Sequence variants of a minibinder against a bacterial nuclease domain protein

The target is the bacterial Phage-Barnase-EndoU-ColicinE5/D-RelE like nuclease 2 domain-containing protein.

Target sequence: MILGIAHSINAVPIRLTDERWEHILDSHPELASYRETILDAIENPDYILASRRGALSAVVVLGRKAFLHVFYVEKSPRDGFILSAYLEEKMDKTKIVWRKENQEE

Starting binder sequence: QPFASQSGEDAVREMLAEKYGDAEAALAAAARLDEEELARQALRVVADALGIPDPEEATEEQLSSPGWEDYYMILFLVDRFEQ

Here is the predicted structure of the unmutated complex.
């Protein structure tokens, strides 16, 4: 079952399924209240990081040492999916392929 | 066989443990592979688990939606292991 669809910065529909959501909660139970935040991160990331084989991470800065990473794939211009999400204290700036233009970083 | 969790990182770790005996050792070995060999090994593991004929010759085009998800989950876990 599709729980939500977010449109990436490339206008690709990125789906979050109930199976993927259960996976996220099984691995990262601290994200239980973050479902909408995860979807919003796809649409409004602070950064996008490159990963293997064209996979991407949308990153939102939530605090000084709180970075929400949403791992997703754009399989085609009309199909994408979220694989996982997690909170980390950092991000790898050498992987940035896109960043939001703003003056309050 | 019945199993409580059917998806995500745990499912991939079980797949690796079933094939190689130790999921963490398999991820550590995979982290030393170059990109093309890692992709090929990930395809083989997923194709074998899905029962696709001839997993040693499997291609990305043979994967369906659950196969694509498991394939990228392996790549994700290797990236997380390196960190």
């Amino acid at each position: 079952m599709i729980l939500g669809i977010a449109h990436s910065i490339n206008a690709v529909p990125i789906r979050l399924t109930d199976e993927r959501w259960e996976h996220i909660l099984d691995s990262h139970p601290e994200l239980a209240s973050y479902r909408e935040t995860i979807l919003d991160a796809i649409e409004n990331p602070d950064y996008i990081l490159a990963s293997r084989r064209g996979a991407l991470s949308a990153v939102v800065v939530l605090g000084r040492k709180a970075f929400l990473h949403v791992f997703y794939v754009e399989k085609s211009p009309r199909d994408g999916f979220i694989l996982s999400a997690y909170l980390e204290e950092k991000m790898d700036k050498t992987k940035i392929v896109w960043r939001k233009e703003n003056q309050e970083e | 066989q019945p199993f409580a969790s059917q998806s995500g990182e745990d499912a991939v770790r079980e797949m690796l443990a079933e094939k190689y005996g130790d999921a963490e050792a398999a991820l550590a070995a995979a982290a030393r592979l170059d990109e093309e060999e890692l992709a090929r090994q990930a395809l083989r593991v997923v194709a074998d688990a899905l029962g696709i004929p001839d997993p040693e010759e499997a291609t990305e085009e043979q994967l369906s939606s659950p196969g694509w998800e498991d394939y990228y989950m392996i790549l994700f876990l290797v990236d997380r292991f390196e960190q």

All structures and binding effects described here are computed predictions rather than measurements.

Once the D79Y variant is considered, binding is expected to decrease relative to the reference, meaning the best design so far, here the starting sequence. Binder Asp79, in helix 4, hydrogen bonds to target Ser51 and forms a salt bridge with target Arg52. Tyrosine removes the negative charge and adds a bulky ring, which probably suits this polar spot poorly, although the variant cannot be placed reliably on the target. Asp79 stays.

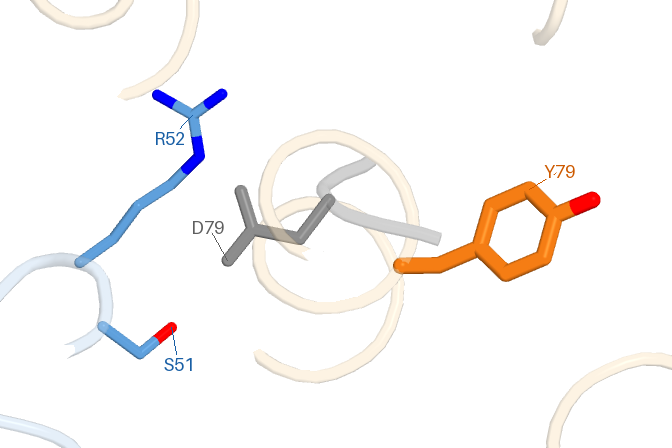
D79Y is overlaid on the earlier design's pose, with the old side chain in gray, the new one in orange and target Ser51 and Arg52 in blue. Each close-up shows one of several predicted models, with close polar atoms joined by dashes; the description keeps to bonds found in a majority of the models.

Against the target, L75E makes for a worse predicted binder than the reference. Leu75, in binder helix 4, rests against target Arg52 and Arg53. An acid might seem a natural partner for arginines, but the glutamate design has no dependable binding geometry. Arginine also has a hydrocarbon stem, and leucine may supply nonpolar packing that a carboxylate cannot. The edit is dropped.

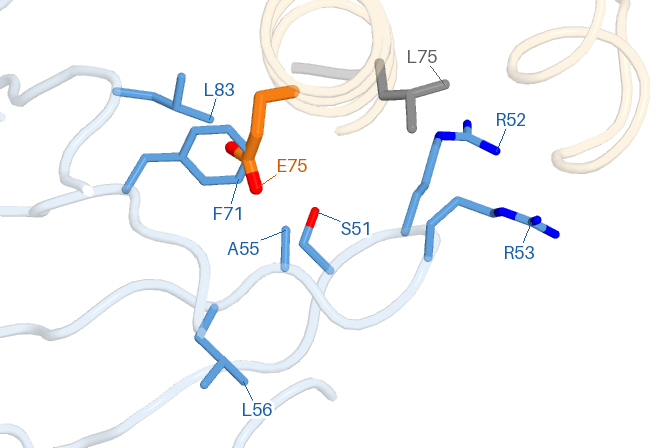
L75E is overlaid on the earlier pose, among target residues including Arg52, Arg53, Phe71 and Leu83.

With E9D, predicted binding goes down. Glu9, in binder helix 1, lies against target His23 and hydrogen bonds to target Ser27. Aspartate keeps the charge but is one methylene shorter, so reach may be what matters here. The variant's own contacts are too uncertain to confirm this, and the reference is unchanged.

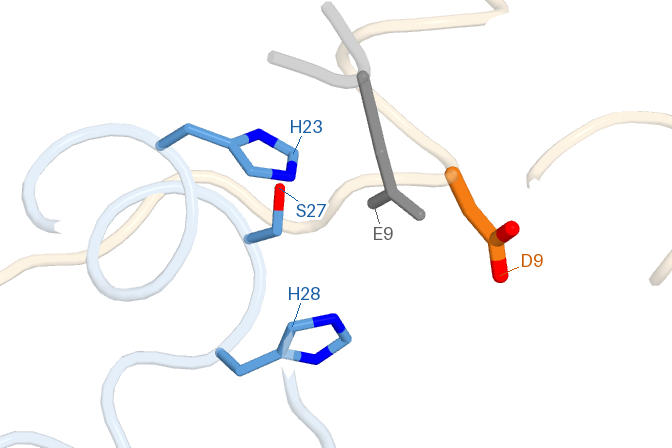
E9D is superimposed on the earlier pose beside target His23, Ser27 and His28.

M73L+L75D makes predicted binding weaker. In helix 4 of the reference, Met73 contacts target His23 and Leu83, while Leu75 contacts target Arg52 and Arg53. No trustworthy complex emerges for the variant. A second acid at position 75 echoes L75E, but exchanging flexible methionine for branched leucine could also contribute. Neither edit is kept.

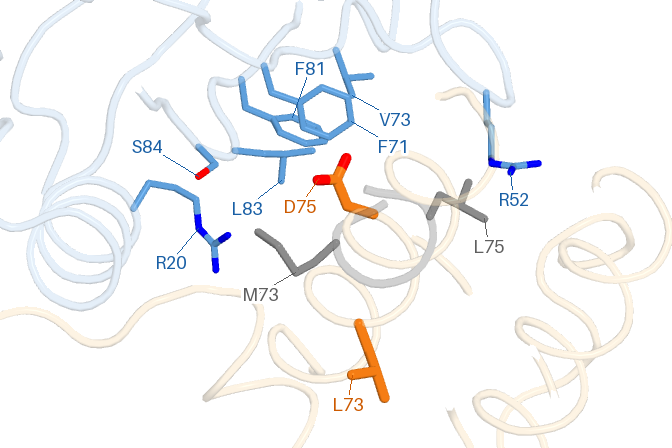
M73L+L75D is overlaid on the earlier pose, with target residues including Arg20, Arg52, Phe71 and Leu83.

With the D79T variant, binding is expected to decrease relative to the reference. Threonine is close to aspartate in size and can hydrogen bond, but it cannot replace the salt bridge from binder Asp79 to target Arg52, and its placement is unresolved. Since both a small and a large neutral residue fare worse, the carboxylate appears to matter. Asp79 is retained.

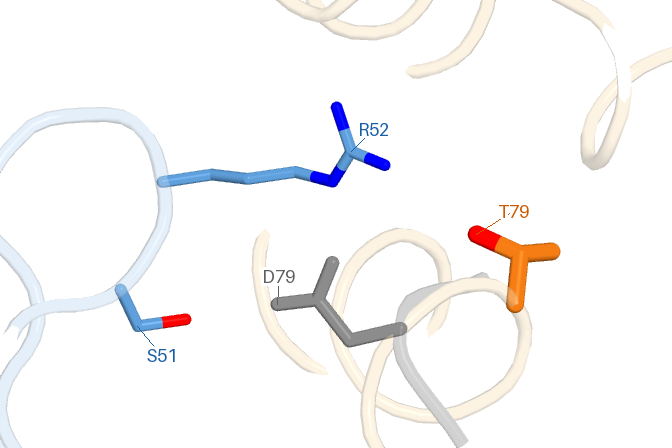
D79T is laid onto the earlier pose next to target Ser51 and Arg52.

Against the target, Q6M+F76Y makes for a far better predicted binder. Gln6, in a binder loop, has no consistent target contact, and Met6 only grazes target His23. In binder helix 4, Tyr76 preserves the packing of Phe76 against target Phe71, Ser84 and Tyr86 and adds a hydrogen bond to Ser84. Elsewhere, binder Glu9 gains packing with target Ser27 and hydrogen bonds to target His28 and Ser84, while binder Arg80 loses its salt bridge to target Glu88. A ring bearing a hydroxyl plausibly suits this mixed aromatic and polar surface, but neither edit is tested alone. This design becomes the reference.

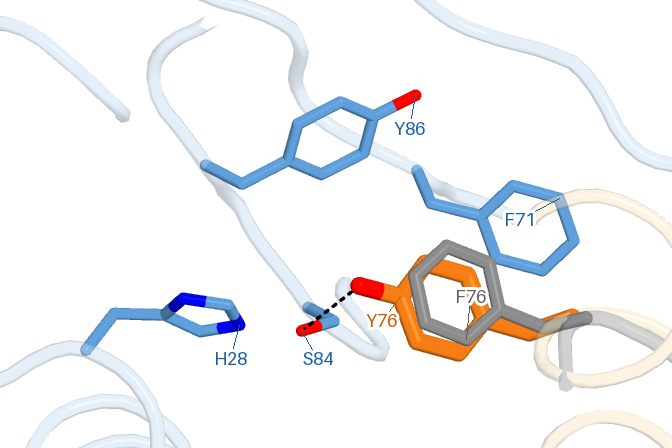
F76Y is shown with target His28, Phe71, Ser84 and Tyr86.

For E9R+E82L, predicted binding goes down sharply. In the reference, binder Glu9 hydrogen bonds to target His28 and Ser84, and Glu82, in binder helix 4, pairs with target Arg52. The edits reverse one charge and remove the other, which may be unfavorable against an arginine-rich site. The variant has no reliable pose, and the loss cannot be assigned to either edit. Both are discarded.

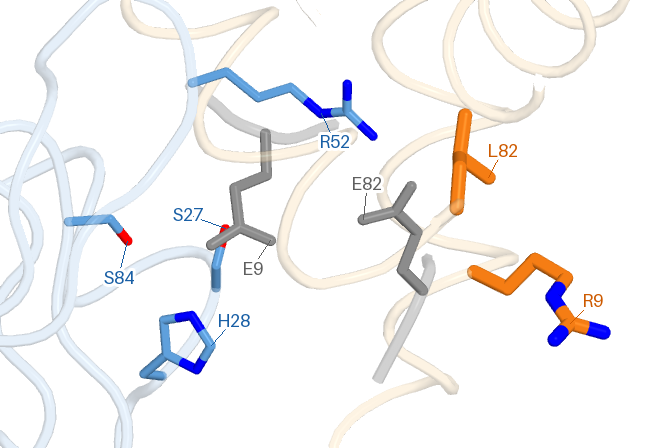
E9R+E82L is overlaid on the earlier pose with target Ser27, His28, Arg52 and Ser84.

Y71D makes modelled binding much weaker. Tyr71, in binder helix 4, only brushes target Arg53 in the reference, and the variant cannot be positioned with confidence, so the contacts do not explain a loss this large. The ring may support the binder's own fold, and aspartate is generally a poor helix former. Tyr71 stays.

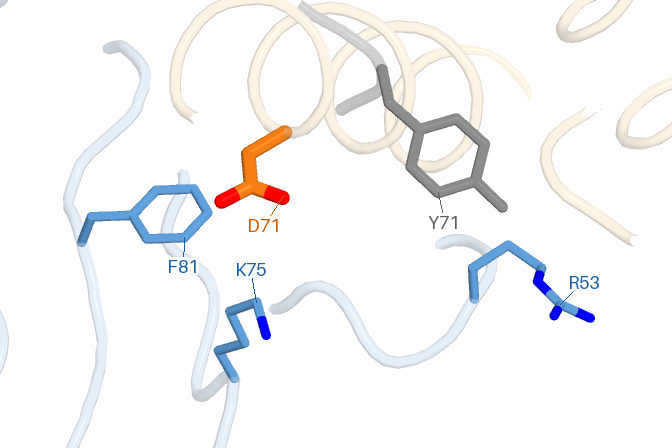
Y71D is superimposed on the earlier pose near target Arg53, Lys75 and Phe81.

Once E35D is introduced, binding is expected to increase relative to the reference. Glu35, in binder helix 3, simply lies against target Arg52 in the reference, whereas Asp35 forms a salt bridge with it and also contacts target Arg53. The backbones of binder Ala31 and Leu33 gain hydrogen bonds to the same Arg52, suggesting that the shorter acid lets this arginine settle against the binder's main chain. Binder Tyr72 gains contact with target Phe81 while losing target Ala55 and its hydrogen bond to the Arg53 backbone, and binder Glu69 parts from target Leu83. The edit is carried into a new reference.

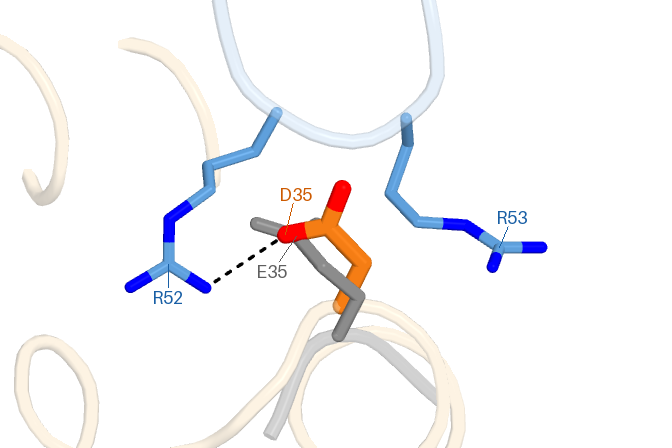
E35D is shown with target Arg52 and Arg53.

Against the target, L33V makes for a far worse predicted binder. Leu33, in the loop between binder helices 2 and 3, hydrogen bonds to target Arg52 through its backbone, which valine could in principle also do. The variant's binding mode is uncertain. One possibility is that a side chain branching so near the backbone alters the loop's shape or its packing within the binder. Leu33 is retained.

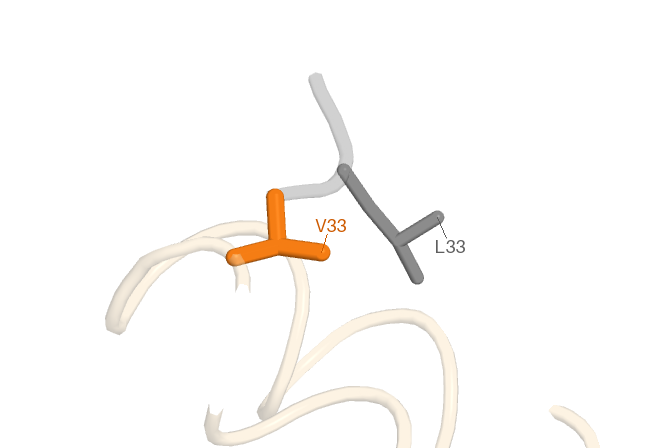
L33V is overlaid on the earlier pose, with no target residue close enough to be drawn.

With M73Y+E82R, computed binding drops steeply. In helix 4 of the reference, Met73 sits against target Arg20 and Leu83, and Glu82 forms salt bridges with target Arg52 and Lys95. A rigid tyrosine could crowd the first site, and arginine would bring like charges together at the second. With no dependable model of the complex, these explanations cannot be separated. The reference stands.

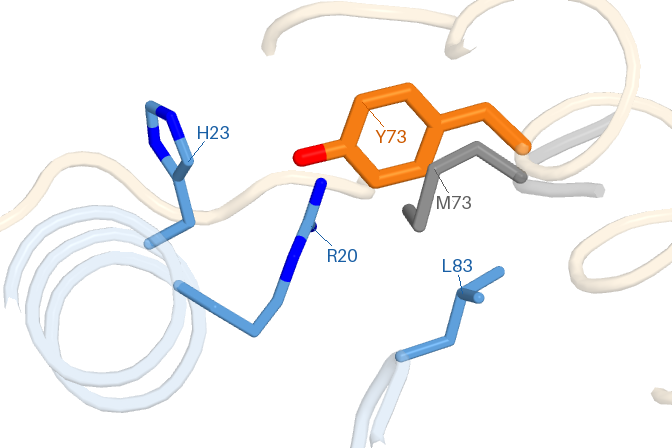
M73Y is laid onto the earlier pose beside target Arg20, His23 and Leu83.

Q83I makes predicted binding far weaker. Gln83, the binder's C-terminal residue, hydrogen bonds to target Tyr86. An isoleucine side chain has no polar group and would put a hydrophobic surface at the chain end. That may account for some of the loss, though the variant's contacts are undetermined. The edit is not kept.

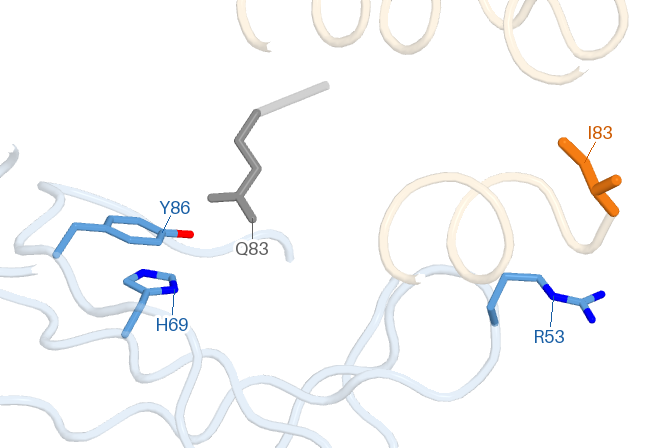
Q83I is overlaid on the earlier pose with target Arg53, His69 and Tyr86.

When the R80I variant is considered, binding is expected to fall far below that of the reference. Arg80, in binder helix 4, lies against target Tyr86. A long arginine can extend along an aromatic ring in a way that short, branched isoleucine probably cannot, so greater hydrophobicity need not mean better packing. The variant yields no credible pose, and Arg80 stays.

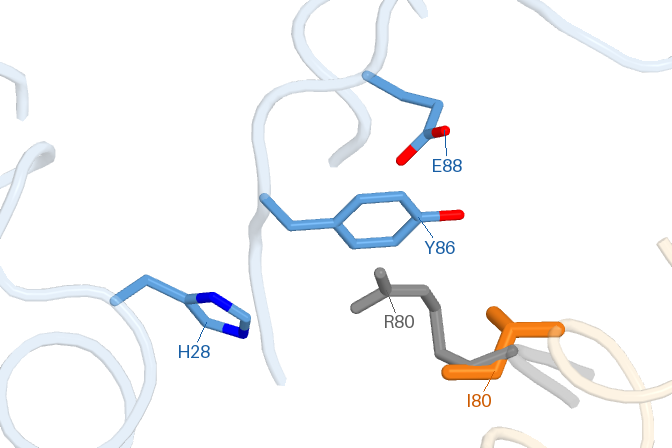
R80I is shown with target His28, Tyr86 and Glu88.

Against the target, A30L makes for a better predicted binder. Position 30, in binder helix 2, has only marginal contact with target Arg52 as either alanine or leucine, so the effect is probably indirect. The backbone of binder Asp34 gains a hydrogen bond to target Arg52, binder Asp35 gains one to the backbone of target Arg53, and binder Met6 reaches target Arg20. Binder Trp68 loses contact with target Lys75. Leucine may steady the helix leading into the loop that holds the target's Arg52. This design becomes the reference.

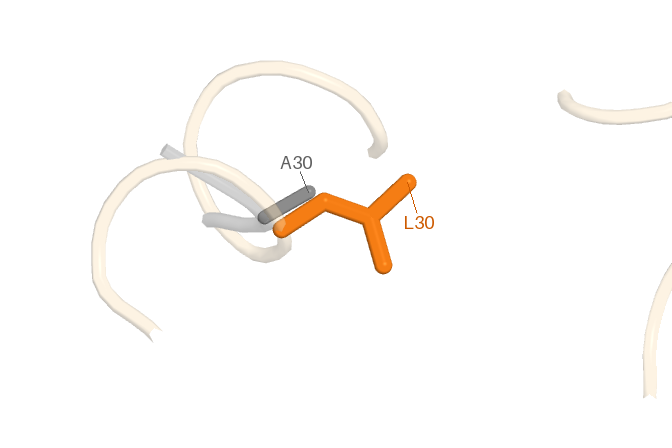
A30L is shown in close-up, with no target residue near enough to be drawn.

For E82D, predicted binding goes up. Glu82, at the end of binder helix 4, forms salt bridges with target Arg52 and Lys95, whereas Asp82 has no persistent target contact. Binder Trp68 regains its packing against target Lys75, while binder Asp35 loses its packing against target Arg52 and its hydrogen bond to the backbone of target Arg53. These contacts do not readily explain the improvement, but they suggest that the salt bridges from position 82 are dispensable. The edit joins the reference.

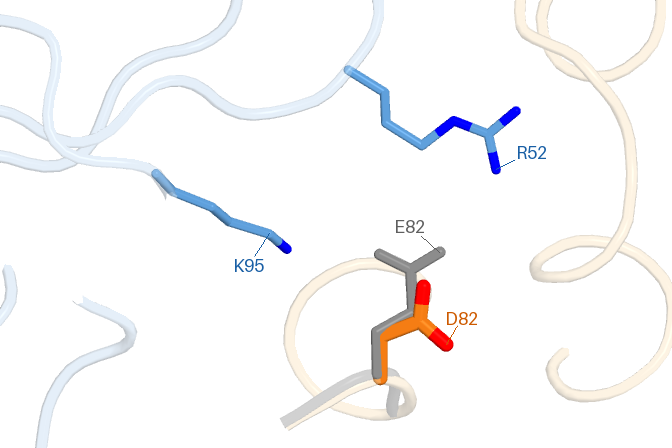
E82D is shown with target Arg52 and Lys95.

L38Y+Y76A makes modelled binding much weaker. Leu38, in binder helix 3, rests on target Arg52. Binder Tyr76 fits against target Phe71, Ser84 and Tyr86 and hydrogen bonds to target His28 and Ser84. Alanine removes both ring and hydroxyl, probably leaving a gap, while a larger residue at position 38 could disturb the arginine. The variant has no well-defined placement, and either edit may contribute. Neither is carried forward.

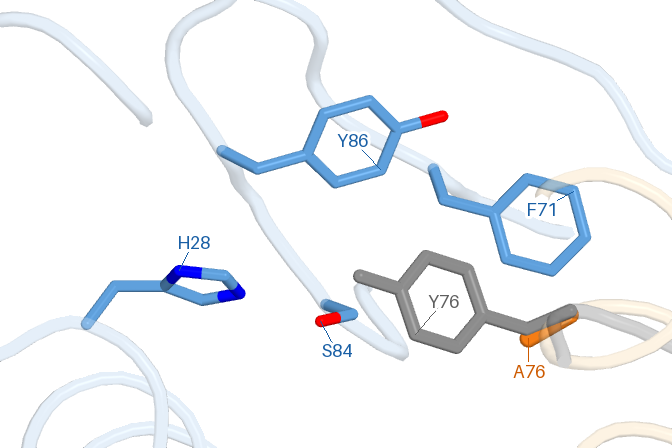
Y76A is shown with target His28, Phe71, Ser84 and Tyr86.

With the M6R+M73F variant, binding is expected to decrease greatly relative to the reference. Binder Met6 contacts target Glu19 and hydrogen bonds through its backbone to target His23, but Arg6 holds no stable contact, despite a charge complementary to that glutamate. Binder Met73 packs against target Arg20 and Leu83, which Phe73 only skims. Binder Glu9 also loses target Ser27 and His28, and binder Tyr72 loses target Phe81. Binder Ser7 gains contact with target Asp26, while binder Glu69 comes near the like charge of target Glu19. The pattern suggests a wider shift of the interface that cannot be traced to one edit, and both are dropped.

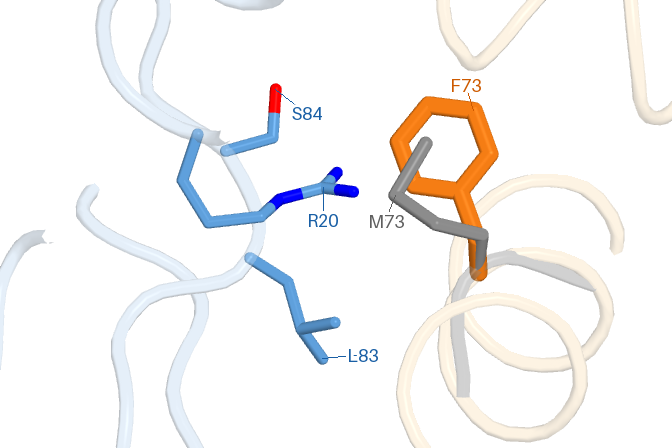
M73F is shown with target Arg20, Leu83 and Ser84.

The best design overall carries Q6M+A30L+E35D+F76Y+E82D. It is predicted to bind far better than the starting sequence, and its interface is modelled with confidence.

Final binder sequence: QPFASMSGEDAVREMLAEKYGDAEAALAALARLDDEELARQALRVVADALGIPDPEEATEEQLSSPGWEDYYMILYLVDRFDQ

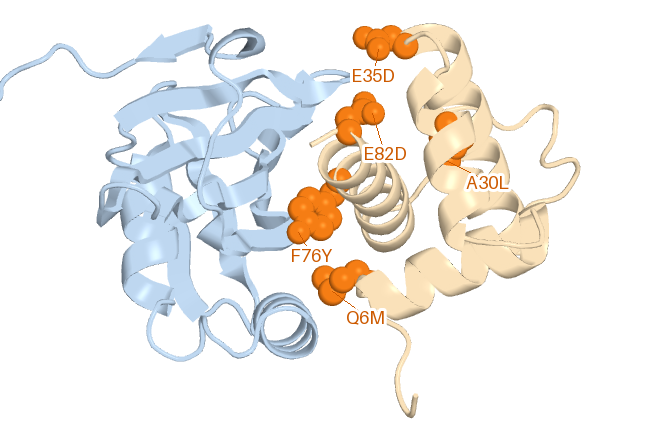
The whole final complex is shown with the target in pale blue, the binder in pale orange and the side chains that differ from the start as orange spheres.

The predictions favor a binder whose helix 4 covers the target's strands with aromatic and nonpolar side chains. Binder Tyr76 supplies a ring for target Phe71 and Tyr86 and hydrogen bonds to target His28 and Ser84. Binder Tyr72 covers target Val73, Phe81 and Leu83, flexible Met73 meets target Arg20 and Leu83, and Leu75 lies against target Arg53. Around this core, the favored binder residues are polar and of suitable reach: Asp79 for target Ser51, Arg80 and Gln83 for target Tyr86, and Glu9 for target Ser27 and His28. Binder Glu69 pairs with target Arg15 and Arg20, although it, like Tyr72, is never varied.

At target Arg52, the predictions favor a short acid at binder position 35 together with backbone hydrogen bonds from binder residues 31, 33 and 34. They also favor leucine at binder positions 30 and 33, tyrosine at 71 and aspartate at 82, for reasons that direct side-chain contacts do not reveal. They disfavor acids at binder positions 71 and 75, neutral replacements for Asp79, a shorter acid at 9, valine at 33 and isoleucine at 80 or 83. Aromatic residues at 38 or 73, alanine at 76 and arginine at 6, 9 or 82 also appear best avoided, though that evidence comes only from paired edits.